# Substitutions in a minibinder against coenzyme PQQ synthesis D

The target was coenzyme PQQ synthesis D from Caldicellulosiruptor, or possibly one domain of it, and the binder was a 90-residue miniprotein.

Target sequence: MFKKNEFINVRQETEEEYIFFNTKTGETFLLNDIGYIIFECALKSMSMSDLVKNVCQKTNDDIEVANKTIENFIKILLEKNILIQGDTKE

Starting design: MKKYKSLSEEDVMQALRNMKNFKEKKENLKRGIKIFKKKAKMFLEKAKKEKSPKLKKRYLRLSRISLNLAKLFKKMYKIVLKEEKENGGN

Predicted starting complex, target first:
């Protein structure tokens, strides 16, 4: 569903802090462990519904409460060129 | 063995390799320095308002990480200036 932008390098600064560095633009993003979970699930999930479910399972959050927030965070990751829309060919 | 790997000079050098001229390199590094200093101030202000000792420590750590990134970019900026001078920036 989604792919990592090839220019994004991910560095884990601590157990809870991740640095996402764009080697094309020099942009840097500081994500917490929840943001990293969302990013990681985005790379593995086949649909937005599965993505939200997988994130909530790992974070122990209620799907109905977290769904919109997760979707909005994915939009931010796309806007920042951390994620790229993947092919969904059949 | 340690799993954590902070952003390094090597990561920044990779970004600089993707830029073709000294003007572009300088502009990117100056922009990054400004952004990281701004983030460090933002996290420090959040730490001052935070009542939870755990979250306060986390914000202080994020501020320190942001300052270290600014220092890294300043170091790389000085290197680029030196290289420009040596390669006929007159």
């Amino acid at each position: 569903m989604f792919k990592k932008n090839e220019f994004i390098n991910v560095r884990q600064e601590t157990e809870e802090e991740y640095i996402f560095f764009n080697t094309k633009t020099g942009e840097t993003f500081l994500l917490n462990d929840i943001g990293y979970i969302i990013f990681e699930c985005a790379l593995k999930s086949m649909s937005m519904s599965d993505l939200v479910k997988n994130v909530c399972q790992k974070t122990n959050d209620d799907i109905e409460v977290a769904n919109k927030t997760i979707e909005n965070f994915i939009k931010i990751l796309l806007e920042k060129n951390i994620l790229i829309q993947g092919d969904t060919k059949e | 063995m340690k799993k954590y790997k902070s952003l390094s000079e090597e990561d920044v050098m990779q970004a600089l390799r993707n830029m073709k001229n000294f003007k572009e390199k300088k502009e990117n590094l100056k922009r990054g320095i400004k952004i990281f200093k701004k983030k460090a101030k933002m996290f420090l202000e959040k730490a001052k308002k935070e009542k939870s000792p755990k979250l306060k420590k986390r914000y202080l750590r994020l501020s320190r990480i942001s300052l270290n990134l600014a220092k890294l970019f300043k170091k790389m900026y000085k290197i680029v200036l030196k290289e420009e001078k040596e390669n006929g920036g007159n």

The starting design lay mainly against the target's strands and adjoining loops. Its N-terminal loop ran alongside target Gln12, its first helix covered target Phe21 and Thr23, its second reached target Thr25 and Thr28, and its third faced the acidic target pair Glu16 and Glu17.

All structures and binding effects here were computed, not measured. Each mutant was compared with the incumbent, the best design up to that point.

## 1. Arg58→Gly

Binder Arg58, in the third helix, formed salt bridges with target Glu16 and Glu17. The substitution was computed to be unfavorable. Glycine only grazed target Glu17, although binder Leu62 gained contact with target Leu30. Losing the charge pairing and loosening the helix may both have contributed.

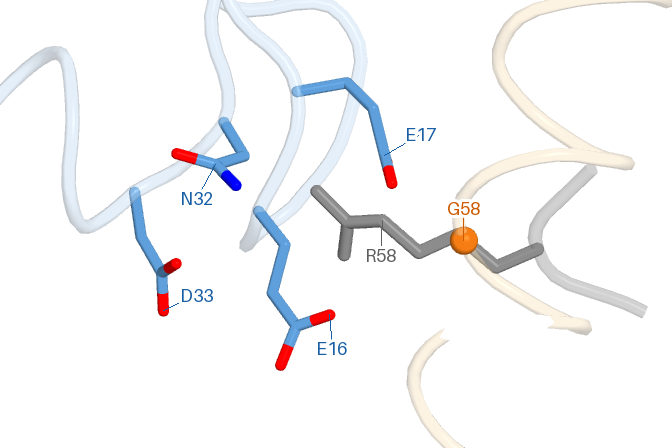
Arg58→Gly near target Glu16 and Glu17, with the old side chain in gray, the new one in orange and target residues in blue. Throughout, dashed lines are the polar contacts of just the one model drawn; the text counts only contacts that most of the models share.

## 2. Ala15→Lys

Binder Ala15, in the first helix, rested against target Phe21 and Thr23. Lysine was predicted to weaken binding greatly, and the mutant could not be placed reliably. A long, charged side chain probably did not fit where a methyl group had sat.

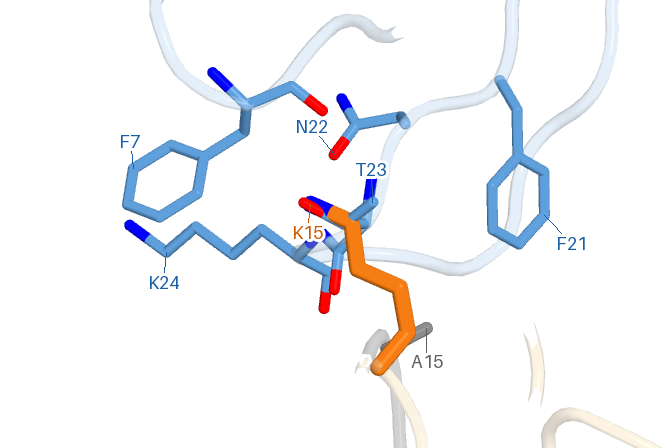
Ala15→Lys laid onto the earlier pose, near target Phe21 and Thr23.

## 3. Asn28→Asp

Binder Asn28, in the second helix, hydrogen-bonded to the backbone of target Thr25. The mutant scored far below the incumbent, with no dependable binding arrangement. Aspartate cannot donate a hydrogen bond, and its charge may have been unwelcome beside backbone carbonyls.

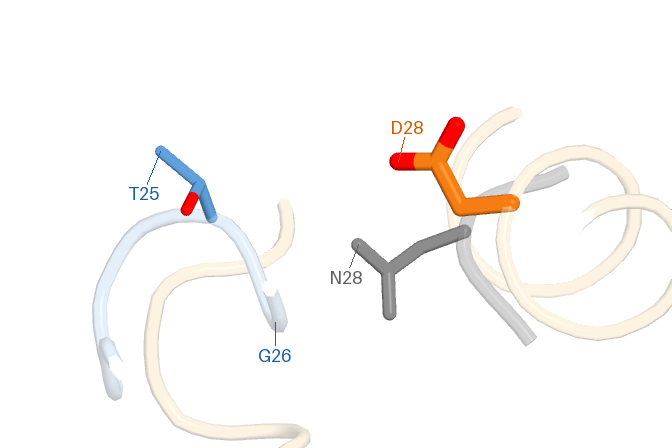
Asn28→Asp laid onto the earlier pose, near target Thr25 and Gly26.

## 4. Ser66→Ala

Binder Ser66, in the third helix, made only slight contact with target Leu30. Alanine was expected to hurt badly, and the modelled complex became uncertain. So marginal a contact did not explain the size of the effect.

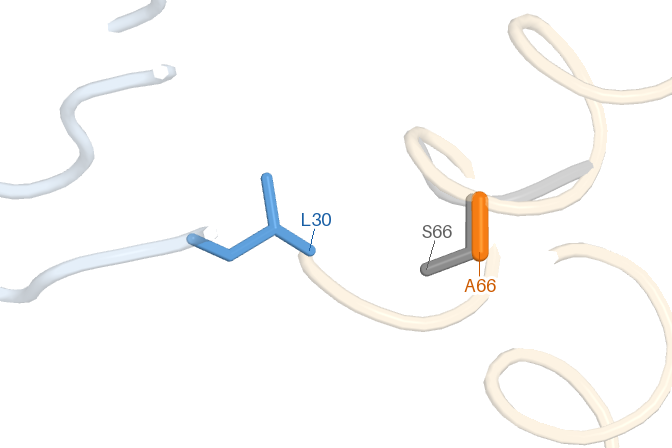
Ser66→Ala laid onto the earlier pose, near target Leu30.

## 5. Gln14→Phe

Binder Gln14, in the first helix, hydrogen-bonded to target Asn9 and leaned on target Thr23. This substitution was predicted to weaken binding. The ring lost the hydrogen bond and hardly reached Thr23, apparently giving up a polar contact without adding useful packing.

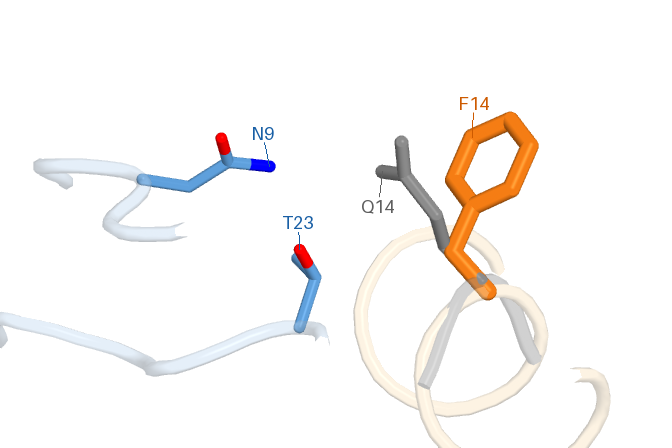
Gln14→Phe near target Asn9 and Thr23.

## 6. Asn28→Thr

Binder Asn28 still held its hydrogen bond to the backbone of target Thr25. With threonine, the mutant scored above the incumbent and replaced it. The new residue only brushed target Thr25, so the contacts did not explain the gain. Alongside the aspartate result, this suggested that staying uncharged mattered more than keeping the bond.

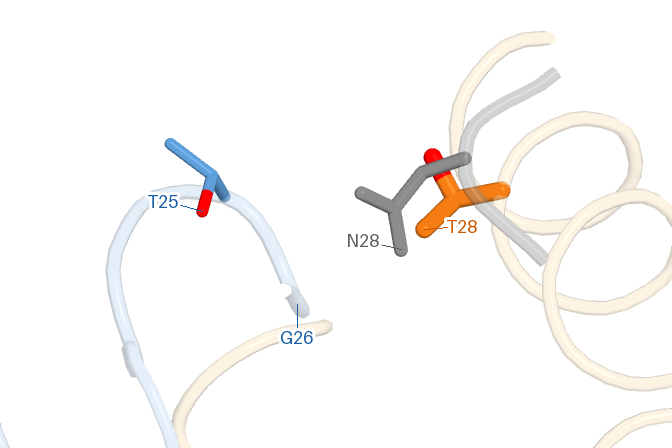
Asn28→Thr near target Thr25 and Gly26.

## 7. Leu7→His

Binder Leu7, in the N-terminal loop, packed against target Ile19 and Phe21. Histidine was computed to be strongly unfavorable and left the binder's position unresolved. Its polar ring was probably a poor partner for these hydrophobic side chains.

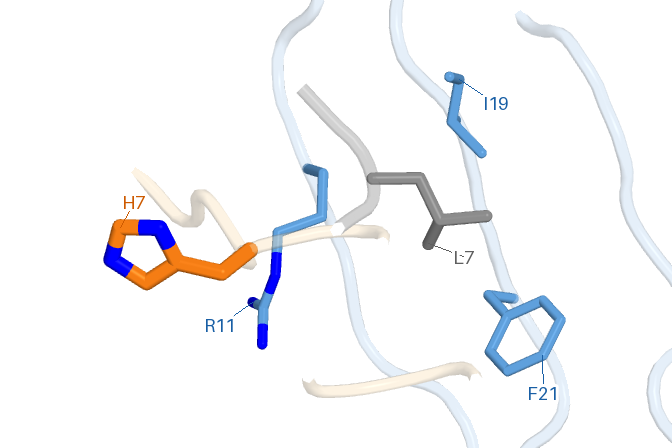
Leu7→His laid onto the earlier pose, near target Arg11, Ile19 and Phe21.

## 8. Arg58→Val

In the incumbent carrying Asn28→Thr, binder Arg58 only skimmed target Glu17 and Asn32. Valine was expected to hurt considerably. It kept a faint contact with Glu17, so the interface changed too little to explain the loss. Like glycine, valine is a poor helix former and offers no polar group to this acidic surface.

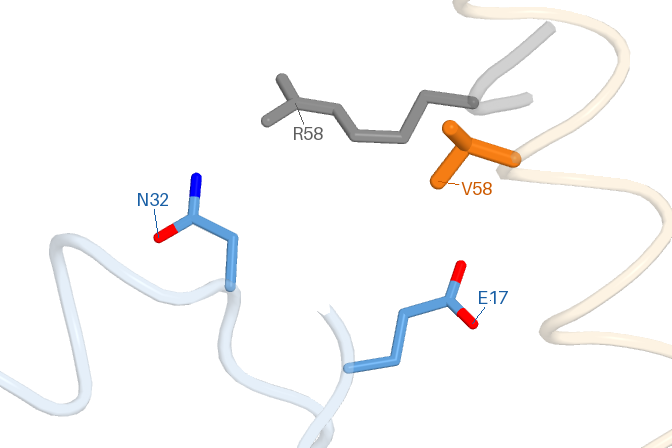
Arg58→Val near target Glu17 and Asn32.

## 9. Leu7→Met

Binder Leu7 lay on the hydrophobic patch of target Ile19 and Phe21. The methionine mutant scored far below the incumbent and yielded no trustworthy pose. Hydrophobicity alone seemed insufficient, perhaps because a flexible, unbranched chain anchored the loop poorly.

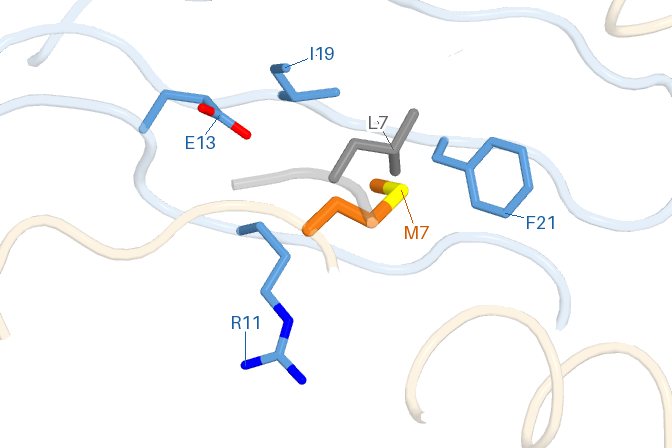
Leu7→Met near target Arg11, Glu13, Ile19 and Phe21.

## 10. Gly32→Glu

Binder Gly32, in the second helix, had no persistent contact with the target. Glutamate was predicted to strengthen binding greatly, and this mutant became the incumbent. It packed against target Glu27 and hydrogen-bonded to both the backbone and side chain of target Thr28. Binder Arg31 also gained a hydrogen bond to the backbone of target Thr25. The new side chain probably fastened the helix to the strand's edge, and replacing glycine may have steadied the helix itself.

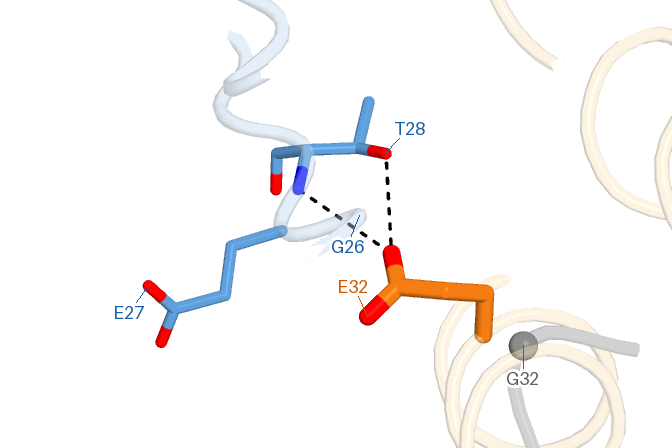
Gly32→Glu near target Gly26, Glu27 and Thr28.

## 11. Leu7→Phe

Binder Leu7 remained against target Ile19 and Phe21. Phenylalanine was computed to be favorable and was carried forward. It kept both contacts, added packing on target Arg11, and hydrogen-bonded through its backbone to target Glu13. The loop also shifted: binder Lys2 and Lys3 gained hydrogen bonds to target Gln12, while binder Tyr4 lost packing on target Gln12, Glu13 and Thr14. A rigid, nonpolar ring probably filled the patch better.

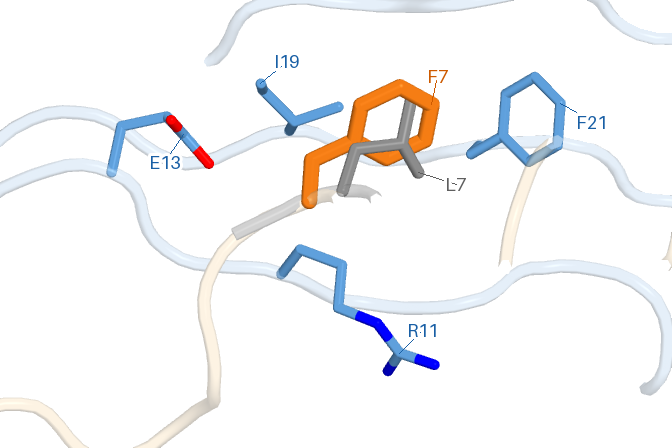
Leu7→Phe near target Arg11, Glu13, Ile19 and Phe21.

## 12. Arg58→Gln

In the new incumbent, binder Arg58 again formed salt bridges with target Glu16 and Glu17. Glutamine scored about level and was not kept. It hydrogen-bonded to Glu17, while binder Leu62 and Ile65 gained packing on target Leu30, and binder Tyr4 on target Gln12. A positive charge thus appeared dispensable when the side chain stayed long and polar.

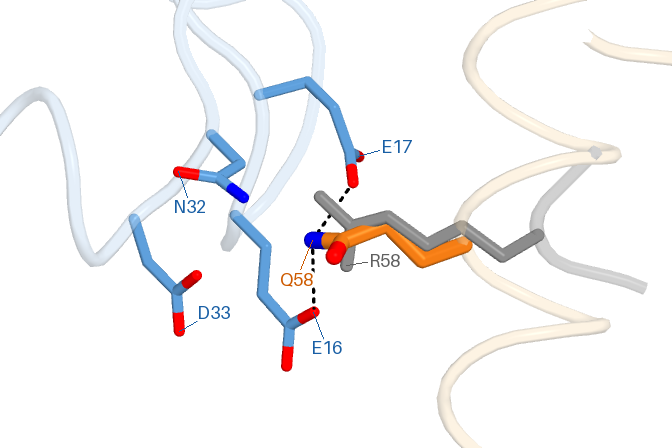
Arg58→Gln near target Glu16, Glu17, Asn32 and Asp33.

## 13. Glu32→Tyr

Binder Glu32 lay against target Gly26 and Glu27 and hydrogen-bonded to target Thr28. Tyrosine was expected to hurt. It packed on all three but lost the hydrogen bonds. Also gone were the contacts of binder Thr28 with target Gly26, binder Arg31 with target Thr25, and binder Arg58 with target Glu16. Bulk apparently could not replace well-placed hydrogen bond acceptors.

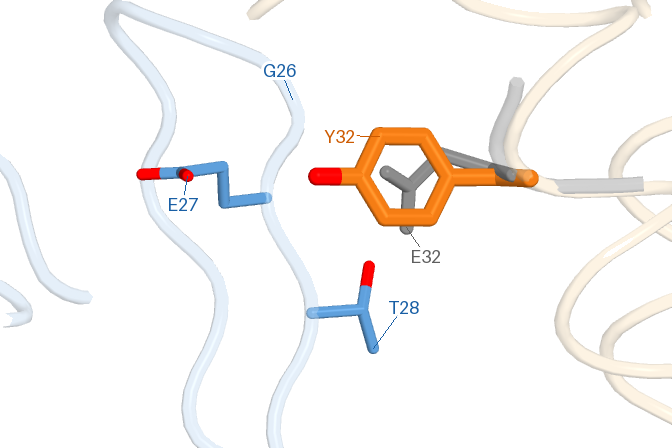
Glu32→Tyr near target Gly26, Glu27 and Thr28.

## 14. Asn18→Ser

Binder Asn18, in the first helix, hydrogen-bonded to the backbone of target Thr23. Serine was computed to be roughly neutral, and the incumbent stayed. It made the same backbone contact, suggesting that either small polar residue could serve.

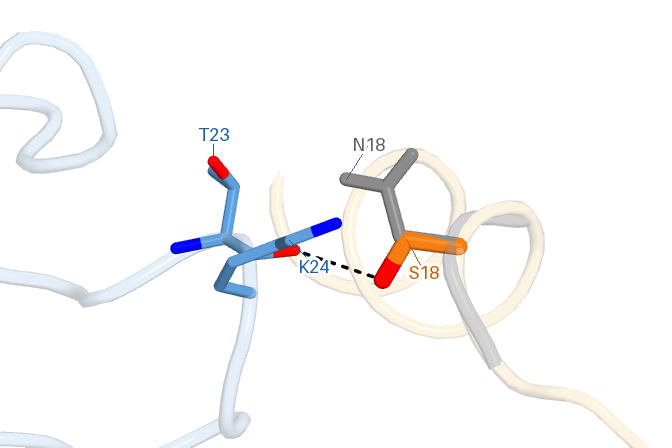
Asn18→Ser near target Thr23 and Lys24.

## 15. Arg58→Lys

Binder Arg58 was paired with target Glu16 and Glu17. Lysine was predicted to leave binding essentially unchanged and was not adopted. It lost both salt bridges and just reached target Asn32. Across the substitutions here, a long, polar, helix-compatible side chain seemed more important than any particular bridge.

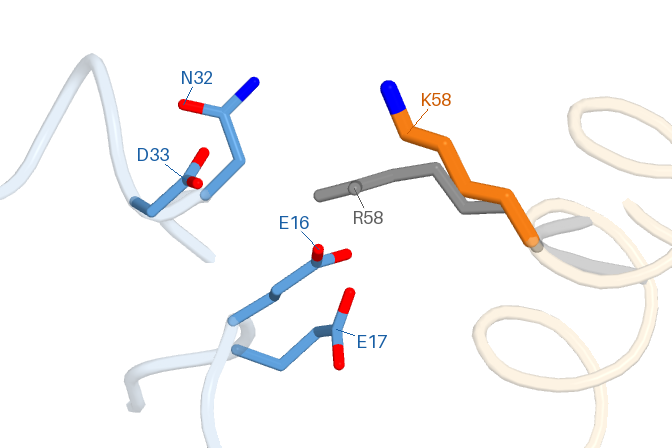
Arg58→Lys near target Glu16, Glu17, Asn32 and Asp33.

## 16. Phe7→Trp

Binder Phe7 packed on target Arg11, Ile19 and Phe21, with a backbone hydrogen bond to target Glu13. Tryptophan was predicted to weaken binding sharply. It touched the same three side chains, but the Glu13 bond disappeared, as did the contacts of binder Lys2 and Lys3 with target Gln12. The larger ring probably pushed the loop out of alignment.

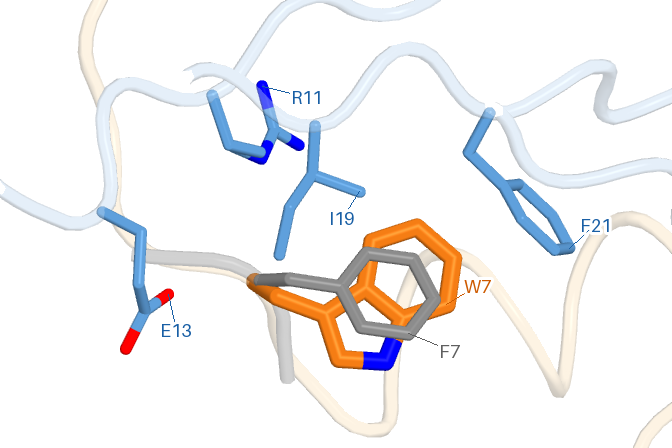
Phe7→Trp near target Arg11, Glu13, Ile19 and Phe21.

## 17. Lys2→Leu

Binder Lys2, in the N-terminal loop, packed on target Gln12 and hydrogen-bonded to its backbone. The mutant scored about the same as the incumbent, which was retained. Leucine lay across target Gln12, Thr14 and Glu15, while both it and binder Ser6 lost their hydrogen bonds to the Gln12 backbone. Broader packing may have offset those losses.

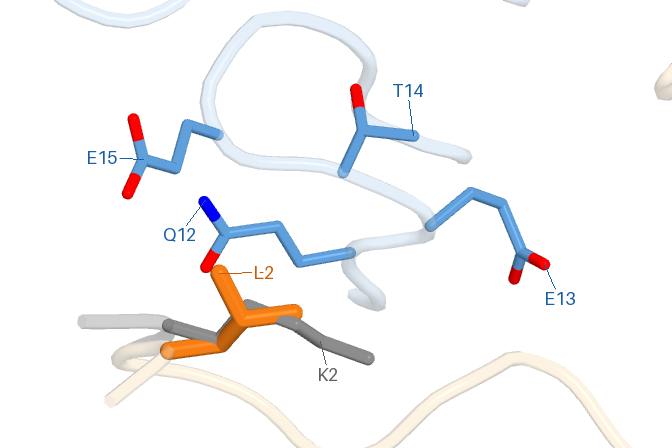
Lys2→Leu near target Gln12, Glu13, Thr14 and Glu15.

## 18. Asp11→Ala

Binder Asp11, in the first helix, formed a salt bridge with target Arg11, hydrogen-bonded to target Asn9 and packed on target Phe21. Alanine was computed to be highly unfavorable. It kept only the Phe21 contact, and binder Lys2 and Lys3 let go of target Gln12. New packing by binder Phe7 and Ser8 did not compensate. The carboxylate probably helped position the adjoining loop as well as pairing with the arginine.

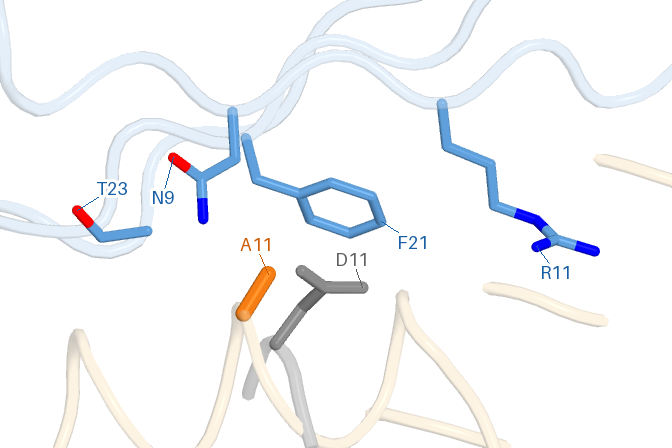
Asp11→Ala near target Asn9, Arg11, Phe21 and Thr23.

## The final design and what the target favors

The best design carried Leu7→Phe/Asn28→Thr/Gly32→Glu. It scored far above the starting design, and its interface was predicted with confidence.

Final design: MKKYKSFSEEDVMQALRNMKNFKEKKETLKREIKIFKKKAKMFLEKAKKEKSPKLKKRYLRLSRISLNLAKLFKKMYKIVLKEEKENGGN

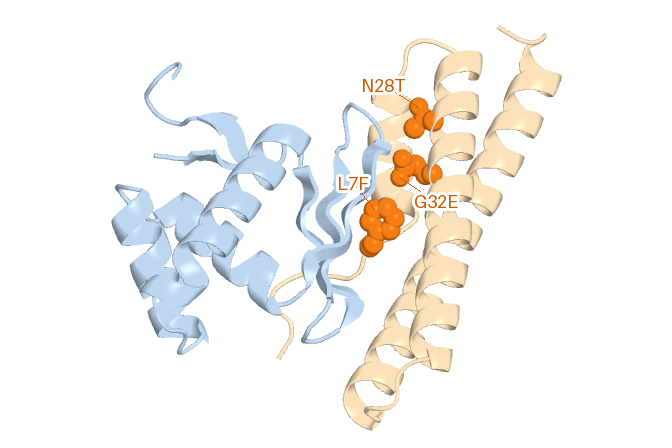
The final complex, with the target in pale blue, the binder in pale orange and the side chains that differ from the start as orange spheres.

The predictions favored a closely fitted hydrophobic contact with target Ile19 and Phe21. Phenylalanine suited binder position 7 best, whereas histidine, methionine and tryptophan were costly. Beside it, the small Ala15 was preferred to lysine.

Around that patch, the predictions favored specific polar partners: binder Asp11 for target Arg11 and Asn9, binder Gln14 for target Asn9, and binder Glu32 for target Thr28. Aromatic replacements at 14 and 32, and alanine at 11, were disfavored. Threonine was preferred at binder position 28, where aspartate was one to avoid, and Ser66 was better kept than changed to alanine, for unclear reasons.

There was more predicted latitude at the margins. Binder position 2 accepted lysine or leucine, and position 18 asparagine or serine. Facing target Glu16 and Glu17, binder position 58 accepted long polar side chains (arginine, lysine or glutamine) but fared worse with glycine or valine.